The target was a bacterial bAvd-like domain-containing protein.

Target sequence: MALYYDLPVYRDTYALVLMLFKFTKEFPKEFKYSLAENMRRDALVLVRAIYRANKAENKQRELEDFMDGFELLKLEIRLCVDMKLLPMRKQAQLSALMGRIGRQVTGWKKANR

Starting minibinder sequence: MTFDELEKAFRRAFKNPEKTSKEDLLKLLREMYNAAQSESKNEEEEEERALIIVKLYKKISKKFGVSEDFLSFIFDV

This is the structural model for those sequences.
């Protein structure tokens, strides 16, 4: 059993948390204590899901929970784009990182069927 | 095809709109995204290629007058 913080998917998901905290820090006041706060919380839930999946004998449940939360976060980011809160470079940074995370989780689920 | 080859193909196809559909251009962008994910040696290179793709997606959206949701496009399987 690998230490969870050495997992590439953990490192990338933690990086996503840092990126979202940084990006949402710059949001206008009307979004800081609603959308931004929700995104931060929802991103932290993803890190917890990785920790739980690493410890679990049956990882499928925890990885499915990760993917459900990941879809919610994508929706929240979509709202940010629609509200013009994320310029193109930030959209590019998110897409690159989240694409890598998604592939890693899909691979992890497949490896533990 | 490499990311650079796909980018050239996209730009050539984009200049010939009468012979190239919106769907063809979106397919090329998805192939570019996949190439960027597999070919990039570090995060900086991957992010710069993703920026190119975002910019090209915006060109498609402007040309065809469609709603823009790049992240939905990229994450849609």
């Amino acid at each position: 059993m690998a230490l969870y913080y050495d997992l590439p998917v953990y490192r990338d998901t933690y990086a996503l948390v840092l990126m979202l905290f940084k990006f949402t820090k710059e949001f206008p006041k009307e979004f800081k204590y609603s959308l931004a706060e929700n995104m931060r919380r929802d991103a932290l839930v993803l890190v917890r899901a990785i920790y739980r999946a690493n410890k679990a004998e049956n990882k499928q449940r925890e990885l499915e929970d990760f993917m459900d939360g990941f879809e919610l976060l994508k929706l929240e980011i979509r709202l940010c784009v629609d509200m013009k809160l994320l310029p193109m470079r930030k959209q590019a940074q998110l897409s690159a990182l989240m694409g890598r995370i998604g592939r890693q989780v899909t691979g992890w689920k497949k490896a533990n069927r | 095809m490499t990311f650079d080859e796909l980018e050239k193909a996209f730009r050539r196809a984009f200049k010939n709109p009468e012979k190239t559909s919106k769907e063809d251009l979106l397919k090329l962008l998805r192939e570019m995204y996949n190439a960027a994910q597999s070919e990039s040696k570090n995060e900086e290179e991957e992010e710069e290629r993703a920026l190119i793709i975002v910019k090209l997606y915006k060109k498609i959206s402007k040309k065809f007058g469609v709603s823009e949701d790049f992240l939905s496009f990229i994450f849609d399987v």

All structures and outcomes described here were computed rather than measured, and stand as plausible but untested predictions.

## Variant 1

The replacements Q37->L/S38->K/L51->Y had a negative predicted effect, and the starting sequence remained the working design. Binder Q37, in helix 2, had hydrogen-bonded to target R103 and to the backbone of target A96 and R100. A leucine side chain cannot form such bonds, and L37 only rested against R103. Binder Y33 also lost its hydrogen bond to the backbone of target S95. Position 38 made no stable contact before or after, while Y51, in helix 3, met the same target residues as the leucine: M88, R89 and A92. The lost bonds may have contributed, but no single replacement could be held responsible.

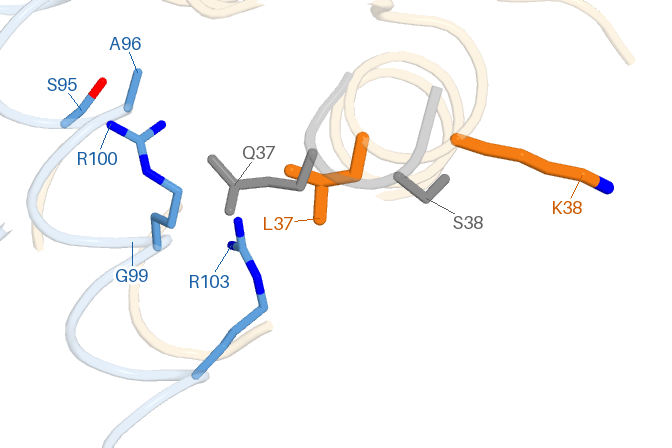
Q37->L and S38->K near target S95, A96, G99, R100 and R103, with old side chains in gray, new ones in orange and target residues in blue. Throughout, dashed lines are the polar contacts of just the one model drawn; a bond that most other predictions lack is treated as absent in the text.

## Variant 2

For S38->K/A50->V/L51->Y the predicted effect was neutral, so nothing was carried forward. Valine at binder position 50 kept the alanine's contact with target A92 and extended it to A96. K38 again found no lasting partner, and Y51 kept the leucine's neighbors. Binder Q37, though unchanged, lost its bonds to the target backbone and its contact with G99. A gain in helix 3 may have offset this loss in helix 2.

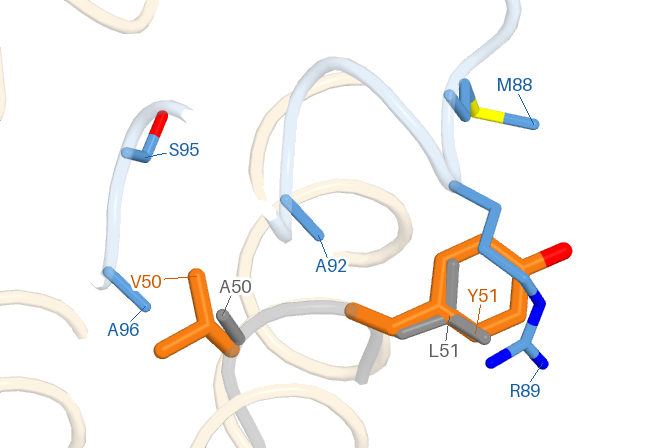
L51->Y and A50->V with target M88, R89, A92, S95 and A96.

## Variant 3

E43->M/E48->L/F70->L gave a negative predicted effect and was discarded. Binder E43 and E48, both in helix 3, had formed salt bridges with target R100 and R89, respectively. M43 instead lay against target A96, L97 and R100, whereas L48 made no consistent contact. Position 70, in helix 4, lost its faint contact with target Q91 and S95, and binder Q37 again lost its bonds to the target backbone. The added packing, even with a new salt bridge from binder E46 to target R103, apparently did not make up for these losses.

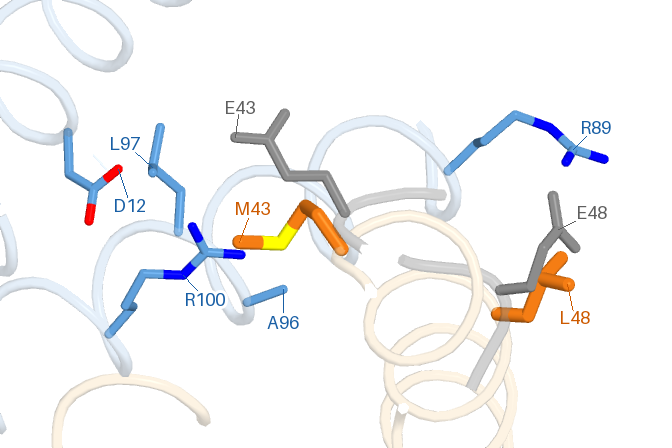
E43->M and E48->L with target D12, R89, A96, L97 and R100.

## Variant 4

The single replacement E47->D had a strongly negative predicted effect, leaving the working design unchanged. Binder E47, in helix 3, had rested against target Q93, but the variant could not be placed reliably on the target. Aspartate keeps the charge and is one methylene shorter, so the cause may have been its reduced reach or its weaker tendency to form a helix. The original contact alone did not explain so large an effect.

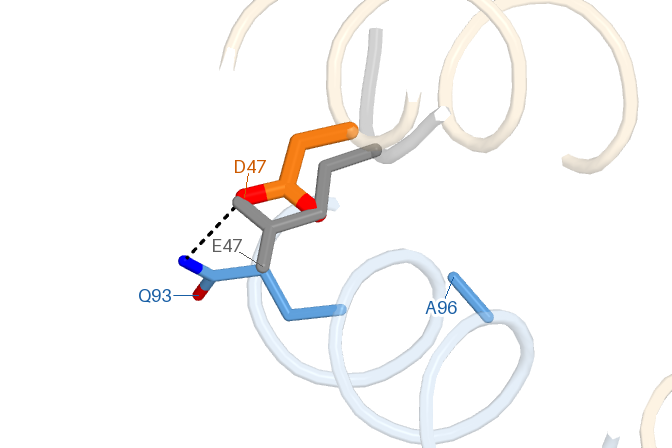
E47->D with target Q93 and A96.

## Variant 5

With A13->L/E46->Q/L71->F the predicted effect was positive, and this variant became the working design. In helix 4, binder L71 had touched target V81 and S95. The larger phenylalanine lay against I77, L94, S95 and M98, a mostly nonpolar patch suited to an aromatic ring. Binder Q46 exchanged the salt bridge to target R100 for a hydrogen bond and packing, while staying against A96. Position 13, in helix 1, remained outside the interface. Elsewhere, binder F75 gained contact with target S95, and binder Q37 lost its bond to target R103. The ring at position 71 was a plausible source of the gain, although it was not tested alone.

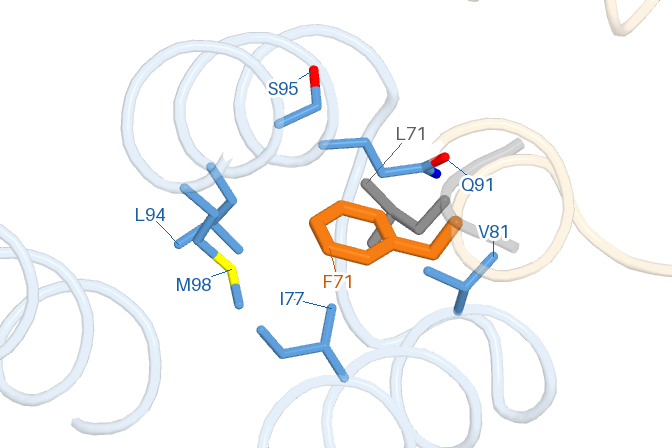
L71->F with target I77, V81, L94, S95 and M98.

## Variant 6

A negative predicted effect followed from Q37->H/A50->L/F71->Y, which was not retained. Binder H37 hydrogen-bonded to target R103 but lacked the glutamine's bonds to the backbone. L50 reached only target A92, as alanine had, while binder L51 and V54 lost contact with that residue, which suggested crowding. Y71 bonded to the backbone of target K74 and lay against I77, R78 and V81, leaving L94, S95 and M98. Its hydroxyl, needing a polar partner, may have drawn the ring away from that patch.

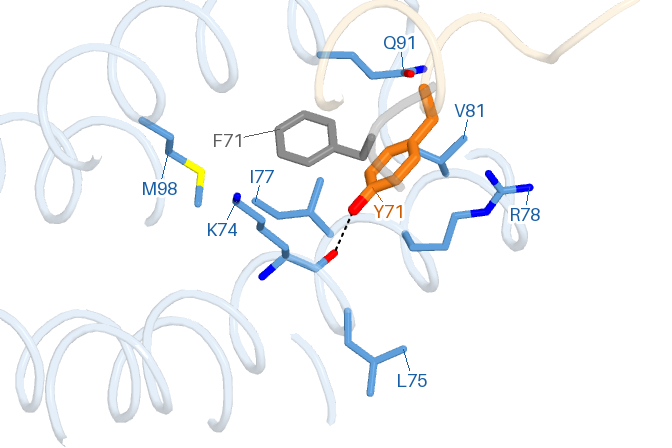
F71->Y with target K74, I77, R78, V81 and M98.

## Variant 7

On its own, S38->K had a negative predicted effect, so the serine stayed. Binder S38 had grazed target R103, and lysine made no persistent contact. A positive charge near that arginine may have been unfavorable. This replacement could therefore also have weighed on variants 1 and 2, with another change compensating in the latter.

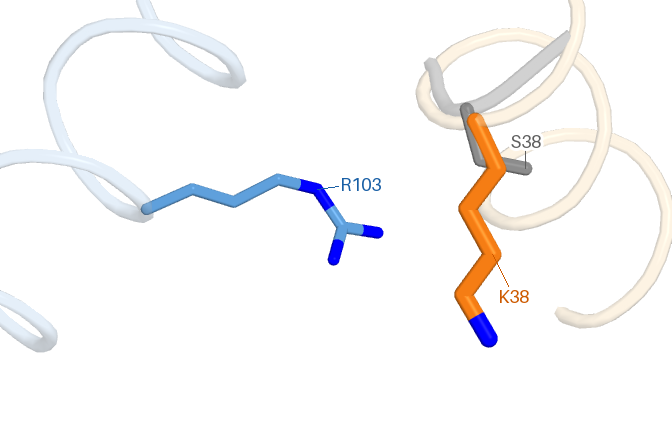
S38->K with target R103.

## Variant 8

E47->I/E48->M/L51->F was strongly negative in its predicted effect and was dropped. In the working design, binder E47 touched target Q93, E48 paired with target R89, and L51 sat against target M88, R89 and A92. The variant yielded no dependable arrangement of the complex, so its contacts could not be interpreted. Making this stretch of helix 3 nonpolar removed the partner of R89, but the loss of E47 might have been enough, given variant 4.

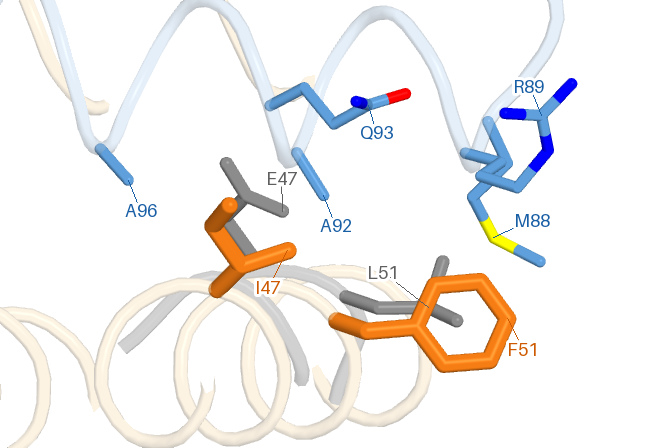
L51->F and E47->I with target M88, R89, A92, Q93 and A96.

## Variant 9

For L51->Q/D69->E/F75->Q, the predicted effect was large and negative, and the working design stood. Binder L51 had covered target M88, R89 and A92, and binder F75 had covered target K74, S95 and M98. The binder's loop residue D69 had formed a salt bridge with target R78. The position of the variant on the target was uncertain. Polar glutamines at nonpolar packing sites in helices 3 and 4 seemed a likelier cause than the longer acid in the loop, though the effects were not separated.

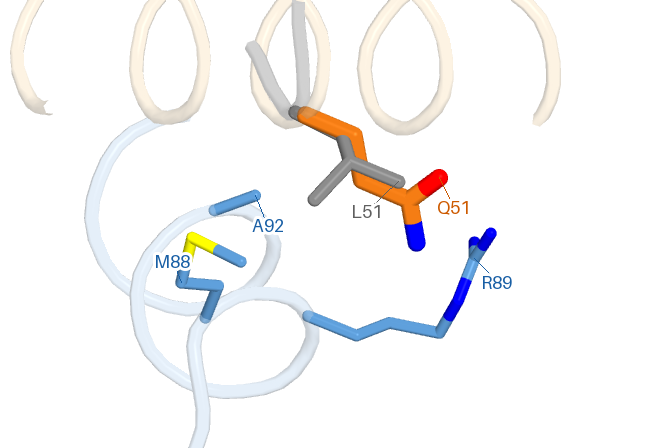
L51->Q with target M88, R89 and A92, the variant superimposed on the earlier design's pose.

## Variant 10

The set E47->Q/E48->Q/K55->M produced a strongly negative predicted effect and was set aside. These helix 3 residues of the binder had contacted target Q93, R89 and M88, respectively, and no trustworthy placement emerged after their replacement. Glutamine is close to glutamate in size, which pointed to a role for negative charge near R89, although K55->M may have contributed. Together with variant 4, this suggested that position 47 might depend on both length and charge.

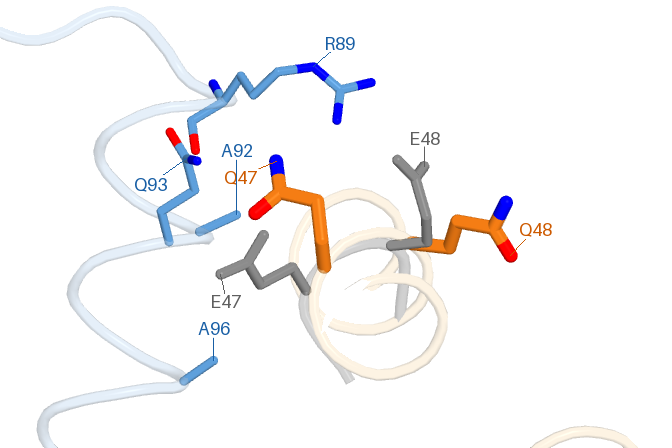
E47->Q and E48->Q with target R89, A92, Q93 and A96, the variant overlaid on the earlier design's pose.

## Variant 11

D69->S had a strongly positive predicted effect and entered the working design. The binder's loop aspartate had packed and formed a salt bridge with target R78, but it also lay close to the negatively charged target D82. The small, neutral serine only brushed R78, V81 and D82. Relief of repulsion, or of the cost of shielding a charge from water, probably outweighed the lost salt bridge. An ion pair thus had to be judged together with the charges around it.

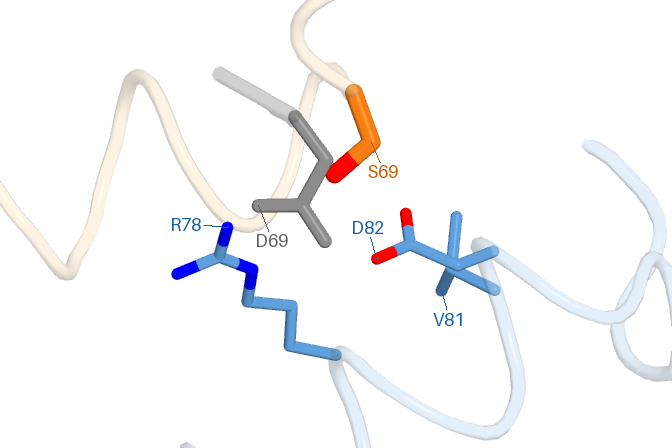
D69->S with target R78, V81 and D82.

## Variant 12

With Y33->L/K55->G/D76->P, the predicted effect was strongly negative, and none of the replacements was kept. Binder Y33 had lain against target S95 and bonded to its backbone, whereas L33 touched A96 instead. G55 gave up the contact with target M88, and loop position 76 had no regular partner in either form. The binder shifted on the target, with its E43 now pairing with target K22 and its E47 with target R89. Loss of the tyrosine anchor, or loosening of helix 3 by glycine, may have allowed the movement.

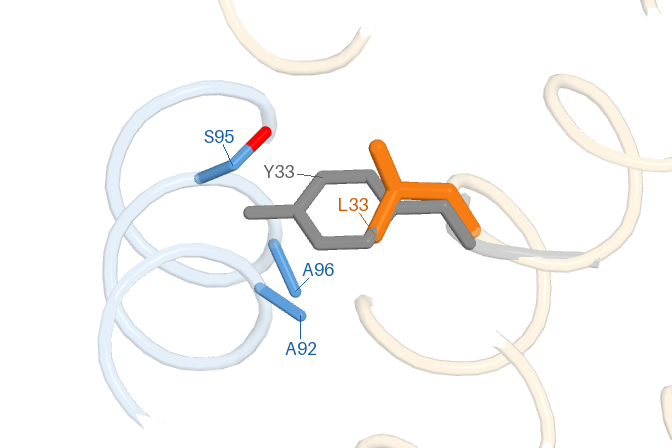
Y33->L with target A92, S95 and A96, the old binder superimposed on the new pose.

## Variant 13

Tested alone, Q37->L gave a positive predicted effect and was carried forward. The binder's leucine gave up the hydrogen bond to the backbone of target A96 but packed against that residue, as well as G99 and R103. Binder N34 gained a hydrogen bond to target R103, and binder V77 came against target R78. The small alanine and glycine presumably left a shallow surface that suited a nonpolar side chain. The result of variant 1 therefore probably reflected the accompanying replacements or the earlier sequence background.

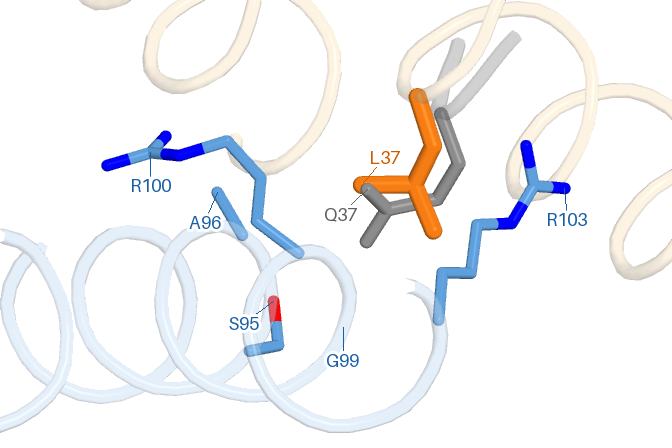
Q37->L with target S95, A96, G99, R100 and R103.

## Variant 14

L51->Y by itself was neutral in its predicted effect, and leucine was retained. Tyrosine met the same target residues, M88, R89 and A92, while binder S72 lost contact with target R78. The site appeared to accommodate a larger ring without gaining from it.

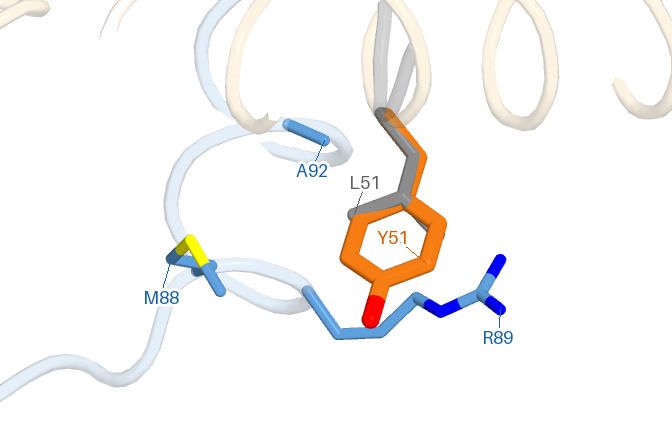
L51->Y with target M88, R89 and A92.

## Variant 15

The predicted effect of N34->Y/Q46->I/E47->N was negative, so the working design did not change. Binder N34 had hydrogen-bonded to target R103, which Y34 scarcely reached, although binder S38 picked up a bond to it. I46 touched target A96 but lost the glutamine's bond and packing with R100. N47 kept the contact with target Q93, showing that a defined interface could survive without glutamate there. Removing polar partners of the target arginines was a plausible cause, but a cost at position 47 could not be excluded.

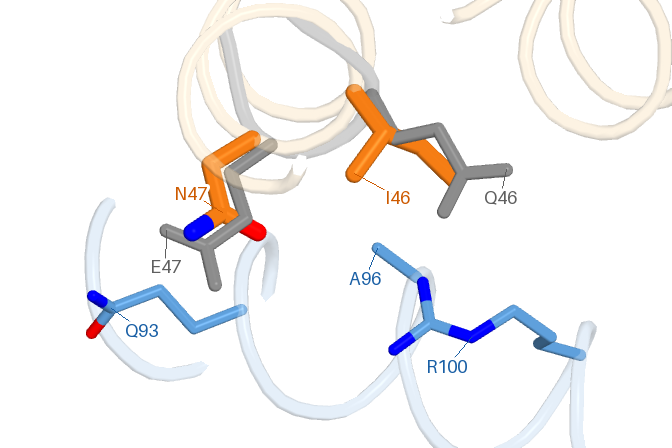
E47->N and Q46->I with target Q93, A96 and R100.

## Variant 16

L29->A/A50->V/K58->S had a positive predicted effect and was adopted. As in variant 2, binder V50 spanned target A92 and A96. Position 29 stayed out of the interface, and position 58 only skimmed target M88 before and after. Binder S38 gained a hydrogen bond to target R103 and binder F75 reached target G99, while binder F70 and S72 lost contact with target S95 and R78, respectively. Valine filling the space over the target alanines was the most direct explanation, though no variant isolated it.

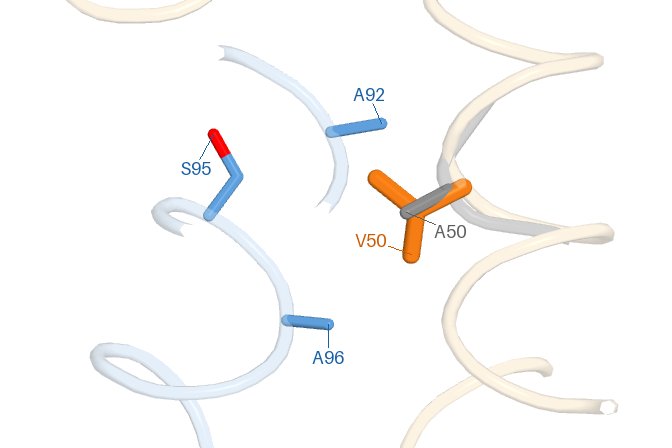
A50->V with target A92, S95 and A96.

## The resulting design

Variant 16 was the best design overall. It carried A13->L/L29->A/Q37->L/E46->Q/A50->V/K58->S/D69->S/L71->F, with a strongly positive predicted effect relative to the start and a confidently modelled interface.

Final sequence: MTFDELEKAFRRLFKNPEKTSKEDLLKLAREMYNAALSESKNEEEQEERVLIIVKLYSKISKKFGVSESFFSFIFDV

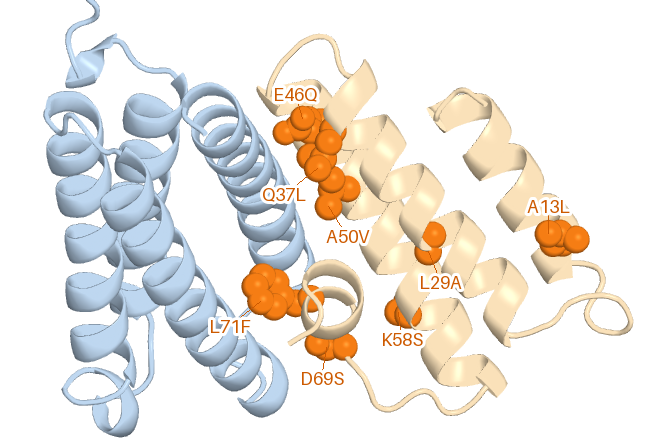
The whole final complex, with the target in pale blue, the binder in pale orange and side chains that differ from the start as orange spheres.

## What the predictions favored

The predictions favored nonpolar binder side chains along the target's helical face: leucine at 37 over A96 and G99, valine at 50 over A92 and A96, and leucine (or tyrosine) at 51 with valine at 54 over M88 and A92. Binder F71 and F75 covered the region around target K74 and M98, and binder Y33 bonded to the backbone of target S95. Around this core, the target's arginines were met by acidic or polar binder residues: E48 for R89, E43 and Q46 for R100, and N34 and S38 for R103. Single replacements gave the clearest support, favoring serine at 69, leucine at 37, serine at 38 and glutamate at 47.

The clearest features to avoid in the binder were aspartate at 69 beside target D82, lysine at 38 beside target R103, and aspartate at 47. On the weaker evidence of combined replacements, the predictions also disfavored removing the acids at 43, 47 and 48, placing glutamine at 51 or 75, using leucine at 50 or tyrosine at 71, and giving up the hydrogen-bonding side chains at 33, 34 and 46.